Student: The target is a thioredoxin-like fold domain-containing protein from a Candidatus Bathyarchaeota archaeon: MEEEAVLFVKSEKIEHVEWSMPHHDHWCSAGYRATKTDFVLGEEDRKAVEALEKSGLNYKVIDLTFASAATRLKAKLEGVNTTPTLTYKGRKIKGLQQILNMLTAVANIQQK

The starting nanobody, numbered sequentially, is: EVQLVESGGGLVQAGGSLRLSCVASGIIFFVGSMAWYRQPPGNERDWVATIRLGETTYADSVKGRFTVSRDNAKNTLYLQMNSLEPEDTATYYCWDKVYDIWGQGTLVTVSS

Predicted starting complex, target first:
Amino acid sequence: MEEEAVLFVKSEKIEHVEWSMPHHDHWCSAGYRATKTDFVLGEEDRKAVEALEKSGLNYKVIDLTFASAATRLKAKLEGVNTTPTLTYKGRKIKGLQQILNMLTAVANIQQK
Amino acid sequence: EVQLVESGGGLVQAGGSLRLSCVASGIIFFVGSMAWYRQPPGNERDWVATIRLGETTYADSVKGRFTVSRDNAKNTLYLQMNSLEPEDTATYYCWDKVYDIWGQGTLVTVSS
Repeated sequence: MEEEAVLFVKSEKIEHVEWSMPHHDHWCSAGYRATKTDFVLGEEDRKAVEALEKSGLNYKVIDLTFASAATRLKAKLEGVNTTPTLTYKGRKIKGLQQILNMLTAVANIQQK
Repeated sequence: EVQLVESGGGLVQAGGSLRLSCVASGIIFFVGSMAWYRQPPGNERDWVATIRLGETTYADSVKGRFTVSRDNAKNTLYLQMNSLEPEDTATYYCWDKVYDIWGQGTLVTVSS
């Protein structure tokens, strides 16, 4: 029975405000302002994904930022209130260090 | 939304080279595993190459001729294709494992 590990992450919105002032000598000239929106996984979420990829487990990742409203609600109702959170074999492991500890234990067992 | 966009395809003579690009948008970093696939005309999509946490692997048919690399600063996955053969003619797709998304593809035609 291969059980799929599910890792919940939440990418963070980054808004960049770019000022572009026309090069005239007029302070009454409004600068060109543009907002660029990107998303980035925080360091702990990134490290959790990397560790899970290294583990060799069958897994999928749910980024709550891009998940459907139904998926976000289901995750919240199941107690996923922080990221990274890993669910595996009915266990819910919250936090990077706890996830790393669990993946190490799984690797040691599989190294028989 | 997270998207992958391939570019760099075109018509090239046998023995020539092309470099394909796959630019990610909507998120700054992809982690884990990304891959290139190709779909020759009238055939199914075939695996070409994978980059996984800095490690690269290749299908036997392209090993030694193709090189995959990633530029995280540009959020771009590359496929350098050398010594192209007519059998390399296909639509090339990039794929990201974490978000399970595909680009729309870029057509490569290798003439004899």

Tutor: All structures and binding outcomes here are computed, and none is measured.

Student: Is G26Q/R52E/L53M a favourable change to the binder?

Tutor: No, it is predicted to be very unfavourable, with no reliable binding pose. In the starting design, our baseline, CDR1's G26 makes a backbone hydrogen bond with target F39. In CDR2, R52 forms a salt bridge with target E53, and L53 rests against target E50, E53 and K54. Glutamate at 52 could repel E53, though the three changes cannot be separated.

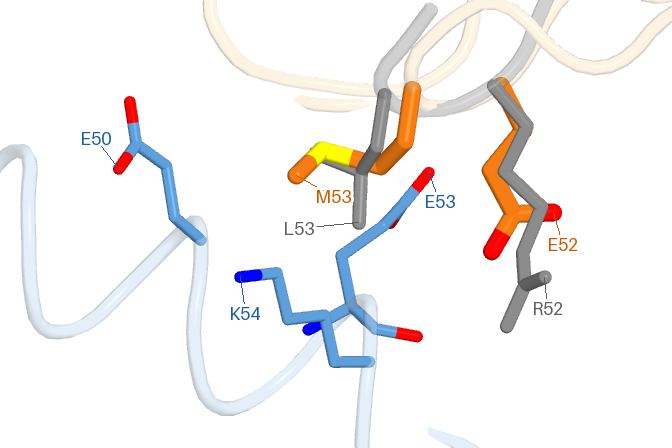
Binder L53M and R52E near target E50, E53 and K54, with old side chains gray, new ones orange and target residues blue. Throughout, dashed lines are the polar contacts of just the one model drawn; the description keeps to bonds found in a majority of the models.

Student: After R52I/K97G, how well does it bind?

Tutor: Probably far less well, as the model finds no convincing complex. R52 and CDR3's K97 both pair with the charge of target E53, and neither replacement can. Glycine also lacks the side chain that K97 lays against target Y59.

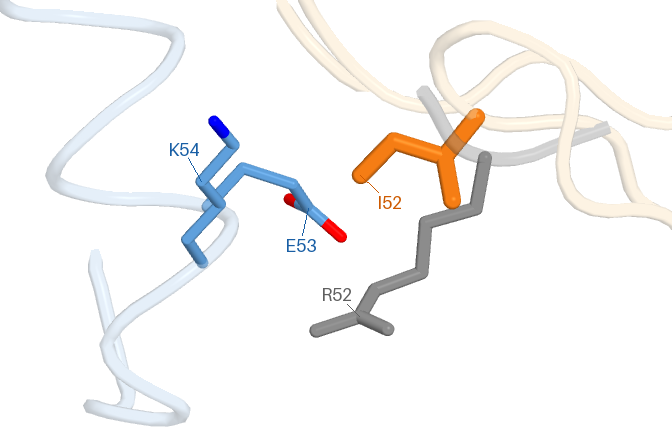
R52I laid onto the baseline pose, near target E53 and K54.

Student: Does L53H/Y99K bind more tightly or more loosely than the baseline?

Tutor: Much more loosely, by prediction, and its placement is uncertain. Y99, in CDR3, hydrogen-bonds to target D63 and lies against target F66. Lysine might suit that aspartate but has no ring, while histidine makes binder position 53 more polar. Either could be responsible.

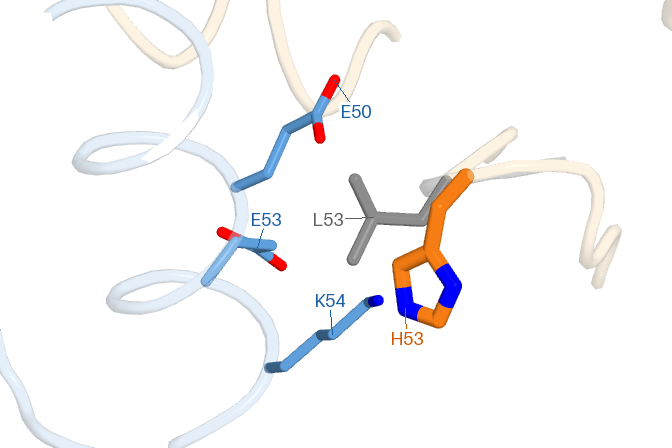
L53H laid onto the baseline pose, near target E50, E53 and K54.

Student: With I27L/G32S/Y99F, does binding go down?

Tutor: Yes, predicted binding drops sharply, leaving no trustworthy pose. In CDR1, I27 sits against target F39 and G32 only grazes target E53. Phenylalanine at 99 keeps the ring but lacks the hydroxyl, so losing the bond to target D63 is one possible cause.

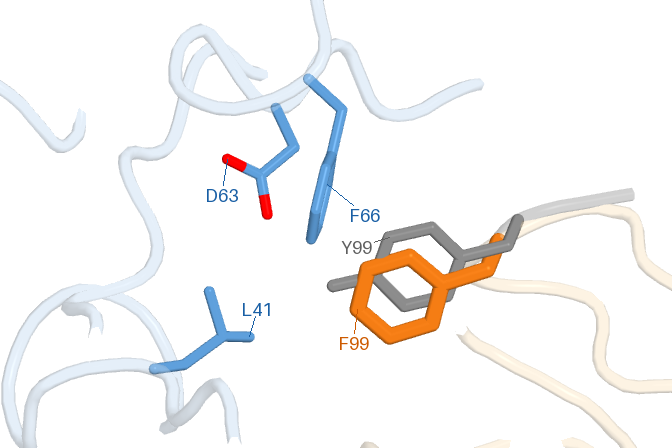
Y99F near target L41, D63 and F66.

Student: Tell me whether V98F leaves binding better or worse.

Tutor: Far worse in the model, which cannot place the binder with confidence. V98, in CDR3, nestles against target V61. Phenylalanine is also hydrophobic, so its bulk is the likelier problem.

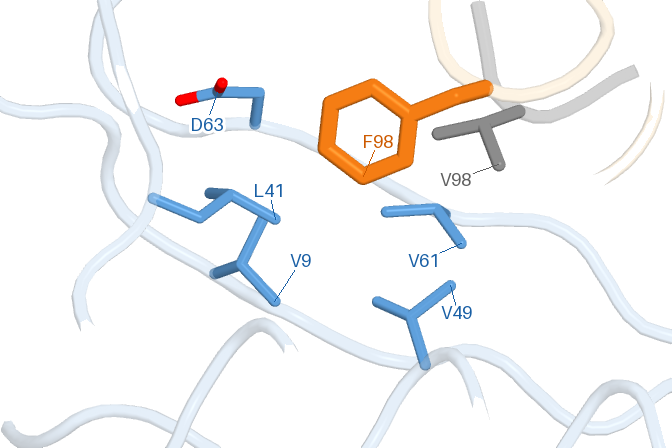
V98F near target L41, V49 and V61.

Student: Does Y99H make the association less stable?

Tutor: Yes, much less stable in the prediction, with no dependable pose. Histidine is aromatic and can hydrogen-bond, but it is shorter than tyrosine and may be unable to reach target D63 while covering target F66.

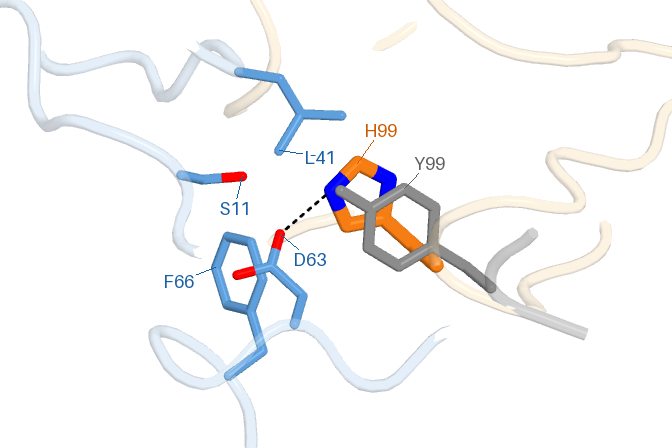
Y99H near target D63 and F66.

Student: Is I28S/L53G favourable?

Tutor: No, it is computed to be strongly unfavourable, and no clear complex emerges. CDR1's I28 touches target D38 and V40 and makes a backbone hydrogen bond with target F39. Serine could keep that bond, but both changes strip away nonpolar surface, and glycine leaves no side chain against the target helix carrying E50.

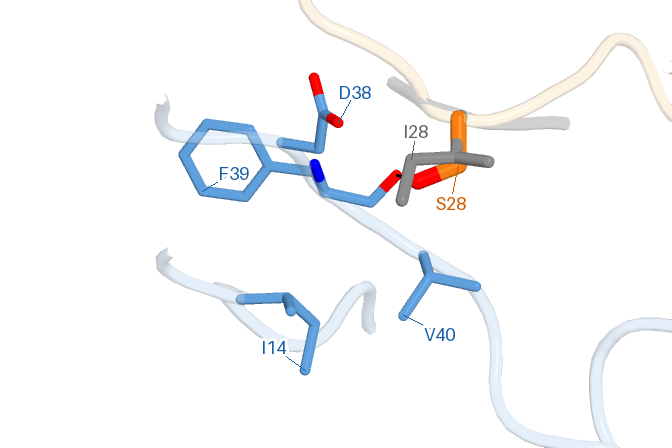
I28S near target D38, F39 and V40.

Student: How well does it bind after G26N/I28V/Y99F?

Tutor: Probably far less well, with no settled pose in the model. The changes affect both residues whose backbones bond to target F39, and again remove the hydroxyl at binder position 99. That recurrence is suggestive, but does not single out Y99F.

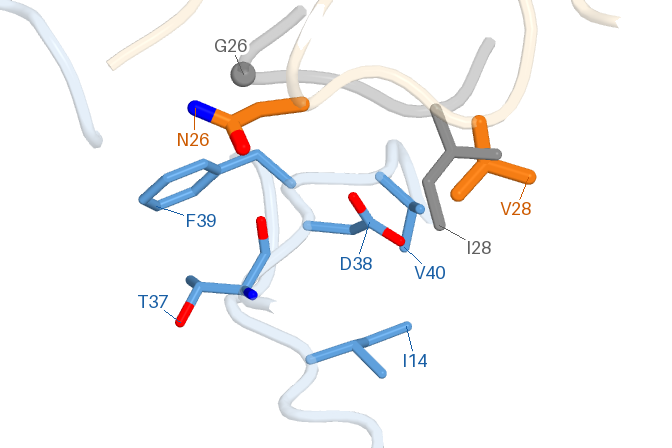
I28V and G26N near target D38, F39 and V40.

Student: Is G32Y/L53F a tighter or looser binder than the baseline?

Tutor: Tighter, by prediction, so it becomes the baseline. Where glycine hardly reached the target, Y32 lies across target R46, V49 and E50, and F53 keeps leucine's partners. Binder V98 gains contact with target V49, while binder V31 loses target R46 and V49. Fuller coverage of the helix plausibly helps.

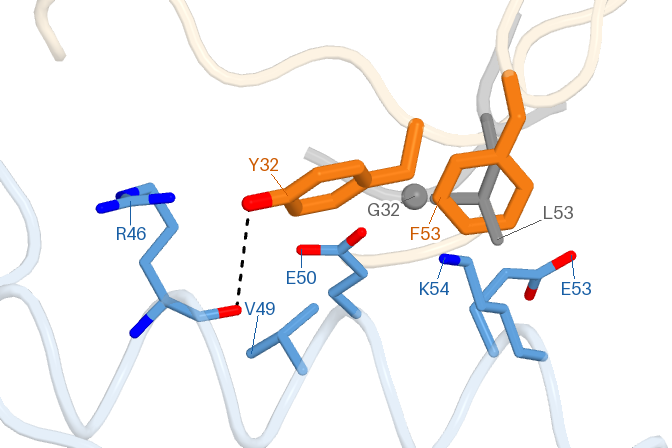
L53F and G32Y near target R46, V49, E50, E53 and K54.

Student: Does binding go down with I28S/S33P/F53G?

Tutor: Yes, steeply in the prediction, and the pose is unresolved. Binder S33 only brushes target E53, but proline could distort the backbone there. The other changes remove the side chains resting on target D38 and on the helix, so several causes are possible.

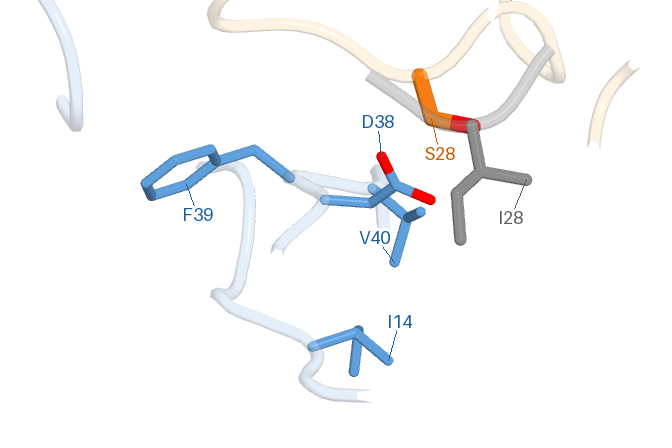
I28S near target D38, F39 and V40.

Student: Tell me whether Y99P binds better or worse.

Tutor: Far worse, as modelled, without a credible pose. Proline cannot supply tyrosine's hydrogen bond to target D63, and it may also bend CDR3 out of shape.

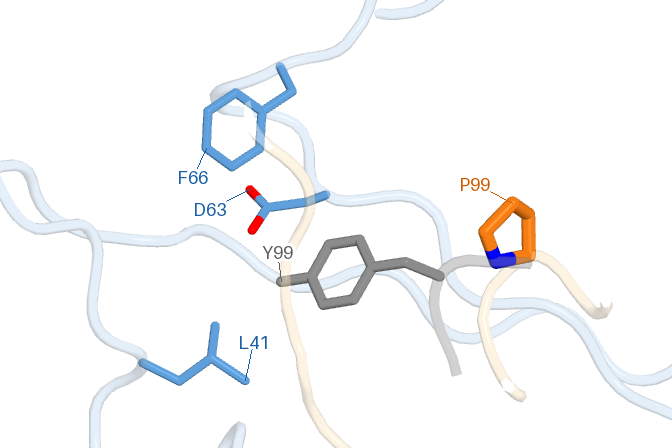
Y99P near target L41, D63 and F66.

Student: Does G26V/Y99K destabilise the association?

Tutor: Yes, it is expected to be much less stable, with no reliable placement. Branched valine may crowd the backbone bond from binder position 26 to target F39. Lysine's charge might attract target D63, but is evidently not enough in this combination.

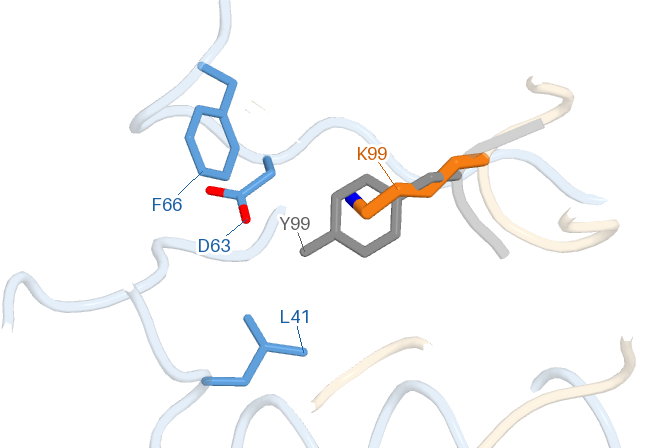
Y99K laid onto the baseline pose, near target D63 and F66.

Student: Is G26A a favourable change?

Tutor: Yes, it is predicted to be favourable, and it joins the baseline. A26 keeps the backbone bond to target F39 and adds contact with target F66. A methyl group seems to fit this spot. Larger residues here came only with other changes, so the size limit is uncertain.

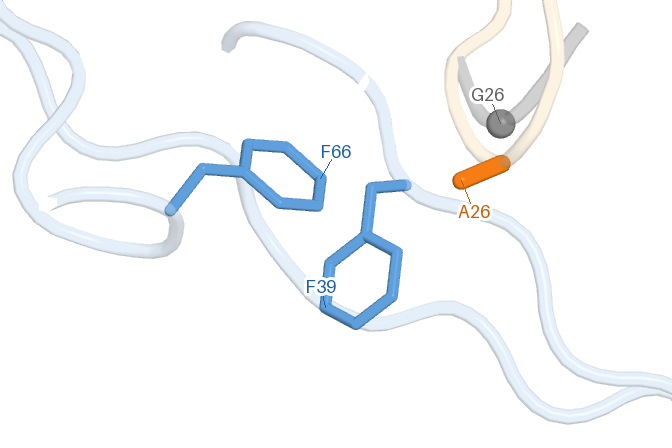
G26A near target F39 and F66.

Student: After F53L, how well does it bind?

Tutor: Probably about as well as before, so the baseline keeps F53. In the model, leucine still meets target E53 and K54 but loses E50. Binder I28 and F30 gain target V40, while A26 loses target F66. Either hydrophobic residue seems to serve, hinting that G32Y mattered more in the earlier pair.

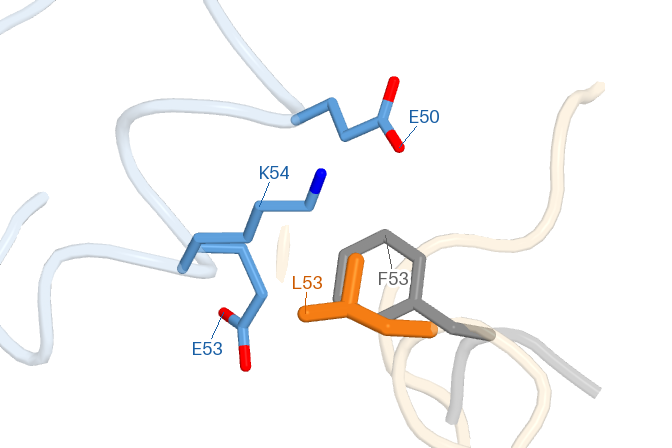
F53L near target E50, E53 and K54.

Student: Does I28L/V98M bind more tightly or more loosely?

Tutor: More loosely, in the prediction. L28 keeps isoleucine's contact with target D38 and its backbone bond to F39. M98 keeps target V49 and V61 and even adds L41. The contacts do not explain the decline, and the baseline stands.

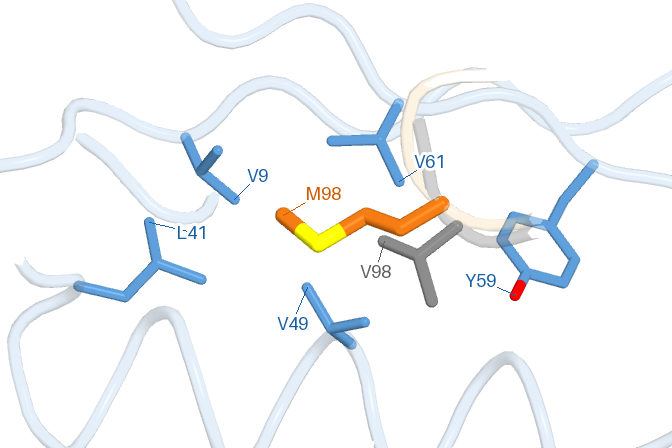
V98M near target L41, V49 and V61.

Student: With Y32R/V98D/Y99L, does binding go down?

Tutor: Yes, predicted binding falls a long way, and no firm pose remains. Baseline Y32 hydrogen-bonds to the backbone of target R46, whose charge could repel an arginine. Aspartate at 98 would put a charge against target V49 and V61, and leucine at 99 cannot bond to target D63.

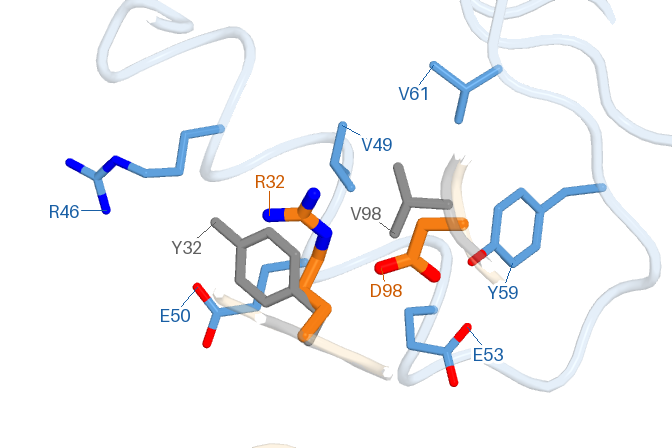
Y32R and V98D laid onto the baseline pose, near target R46, V49, E50 and V61.

Student: Tell me whether I28A/Y32V/S33R leaves binding better or worse.

Tutor: Better, by prediction, and all three enter the baseline. R33 makes a salt bridge with target E53, which serine scarcely touched, while binder K97 gives up its own. V32 meets target V49 and E53, dropping tyrosine's contacts with R46 and E50. Binder F30 now reaches target L41, V49 and E50, perhaps using the freed space, and V98 loses target V49. A28 keeps the backbone bond to target F39 and trades D38 for V40. No single change can take the credit.

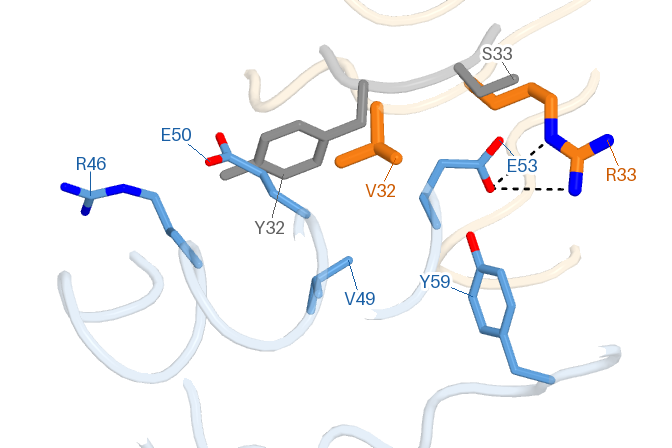
Y32V and S33R near target R46, V49, E50 and E53.

Student: Does F30D/R33W make the association less stable?

Tutor: Yes, far less stable as computed, with no convincing complex. Binder F30 lies among target L41, R46, V49 and E50, where aspartate would probably bury a charge beside nonpolar groups. Tryptophan at 33 cannot keep the salt bridge to target E53.

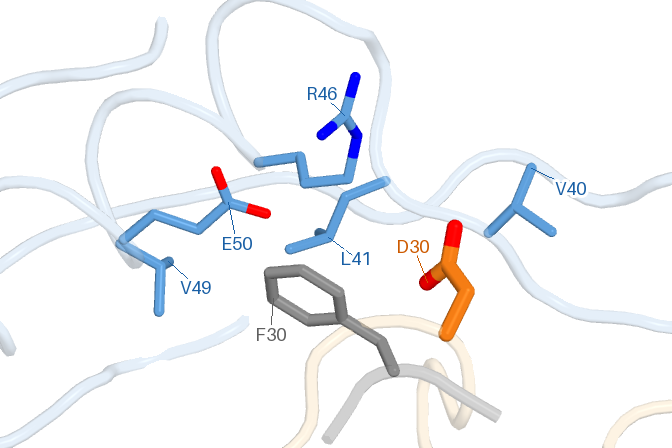
F30D near target L41, R46, V49 and E50.

Student: Is F53G/K97P favourable?

Tutor: No, it is predicted to be highly unfavourable, and the pose is in doubt. Glycine removes the ring lying on target E50, E53 and K54. Binder K97 rests on target Y59 and hydrogen-bonds to its backbone, an arrangement proline would probably disrupt.

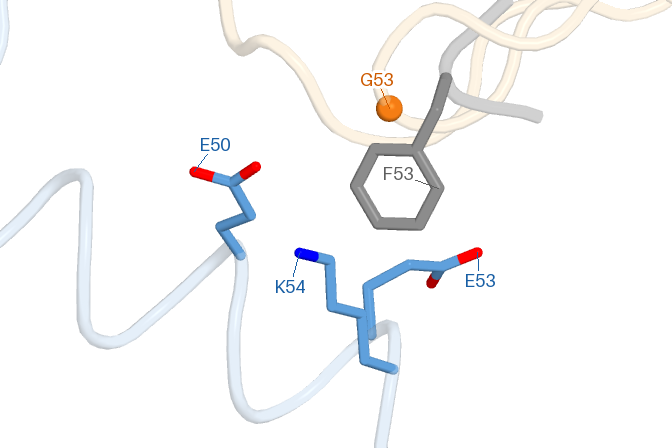
F53G near target E50, E53 and K54.

Student: Which design comes out best overall?

Tutor: The one carrying G26A/I28A/G32V/S33R/L53F, which has a confidently modelled interface and is predicted to bind far better than the start: EVQLVESGGGLVQAGGSLRLSCVASAIAFFVVRMAWYRQPPGNERDWVATIRFGETTYADSVKGRFTVSRDNAKNTLYLQMNSLEPEDTATYYCWDKVYDIWGQGTLVTVSS

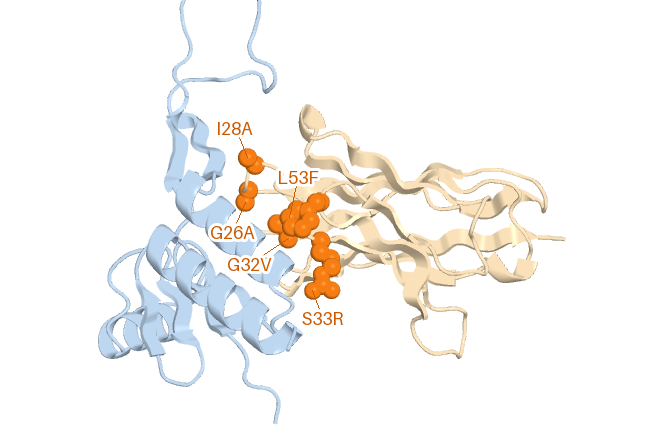
The final complex, with the target pale blue, the binder pale orange and side chains that differ from the start as orange spheres.

Student: What does this target want from a binder?

Tutor: The predictions favour backbone hydrogen bonds from binder positions 26 and 28 to target F39, with alanine at 26 also reaching target F66. Along the target helix, they favour hydrophobic F30 and V32 near V49, phenylalanine or leucine at binder position 53, and arginines at 33 and 52 pairing with target E53. In CDR3, they favour K97 against target Y59, compact V98 against target V61, and Y99 bonded to target D63.

They argue most directly against a bulky ring at 98 and histidine or proline at 99, and every variant lacking Y99 fares badly. Acidic residues at 30, 52 or 98, and glycine at 53, also look worth avoiding, though that evidence comes only from combined changes.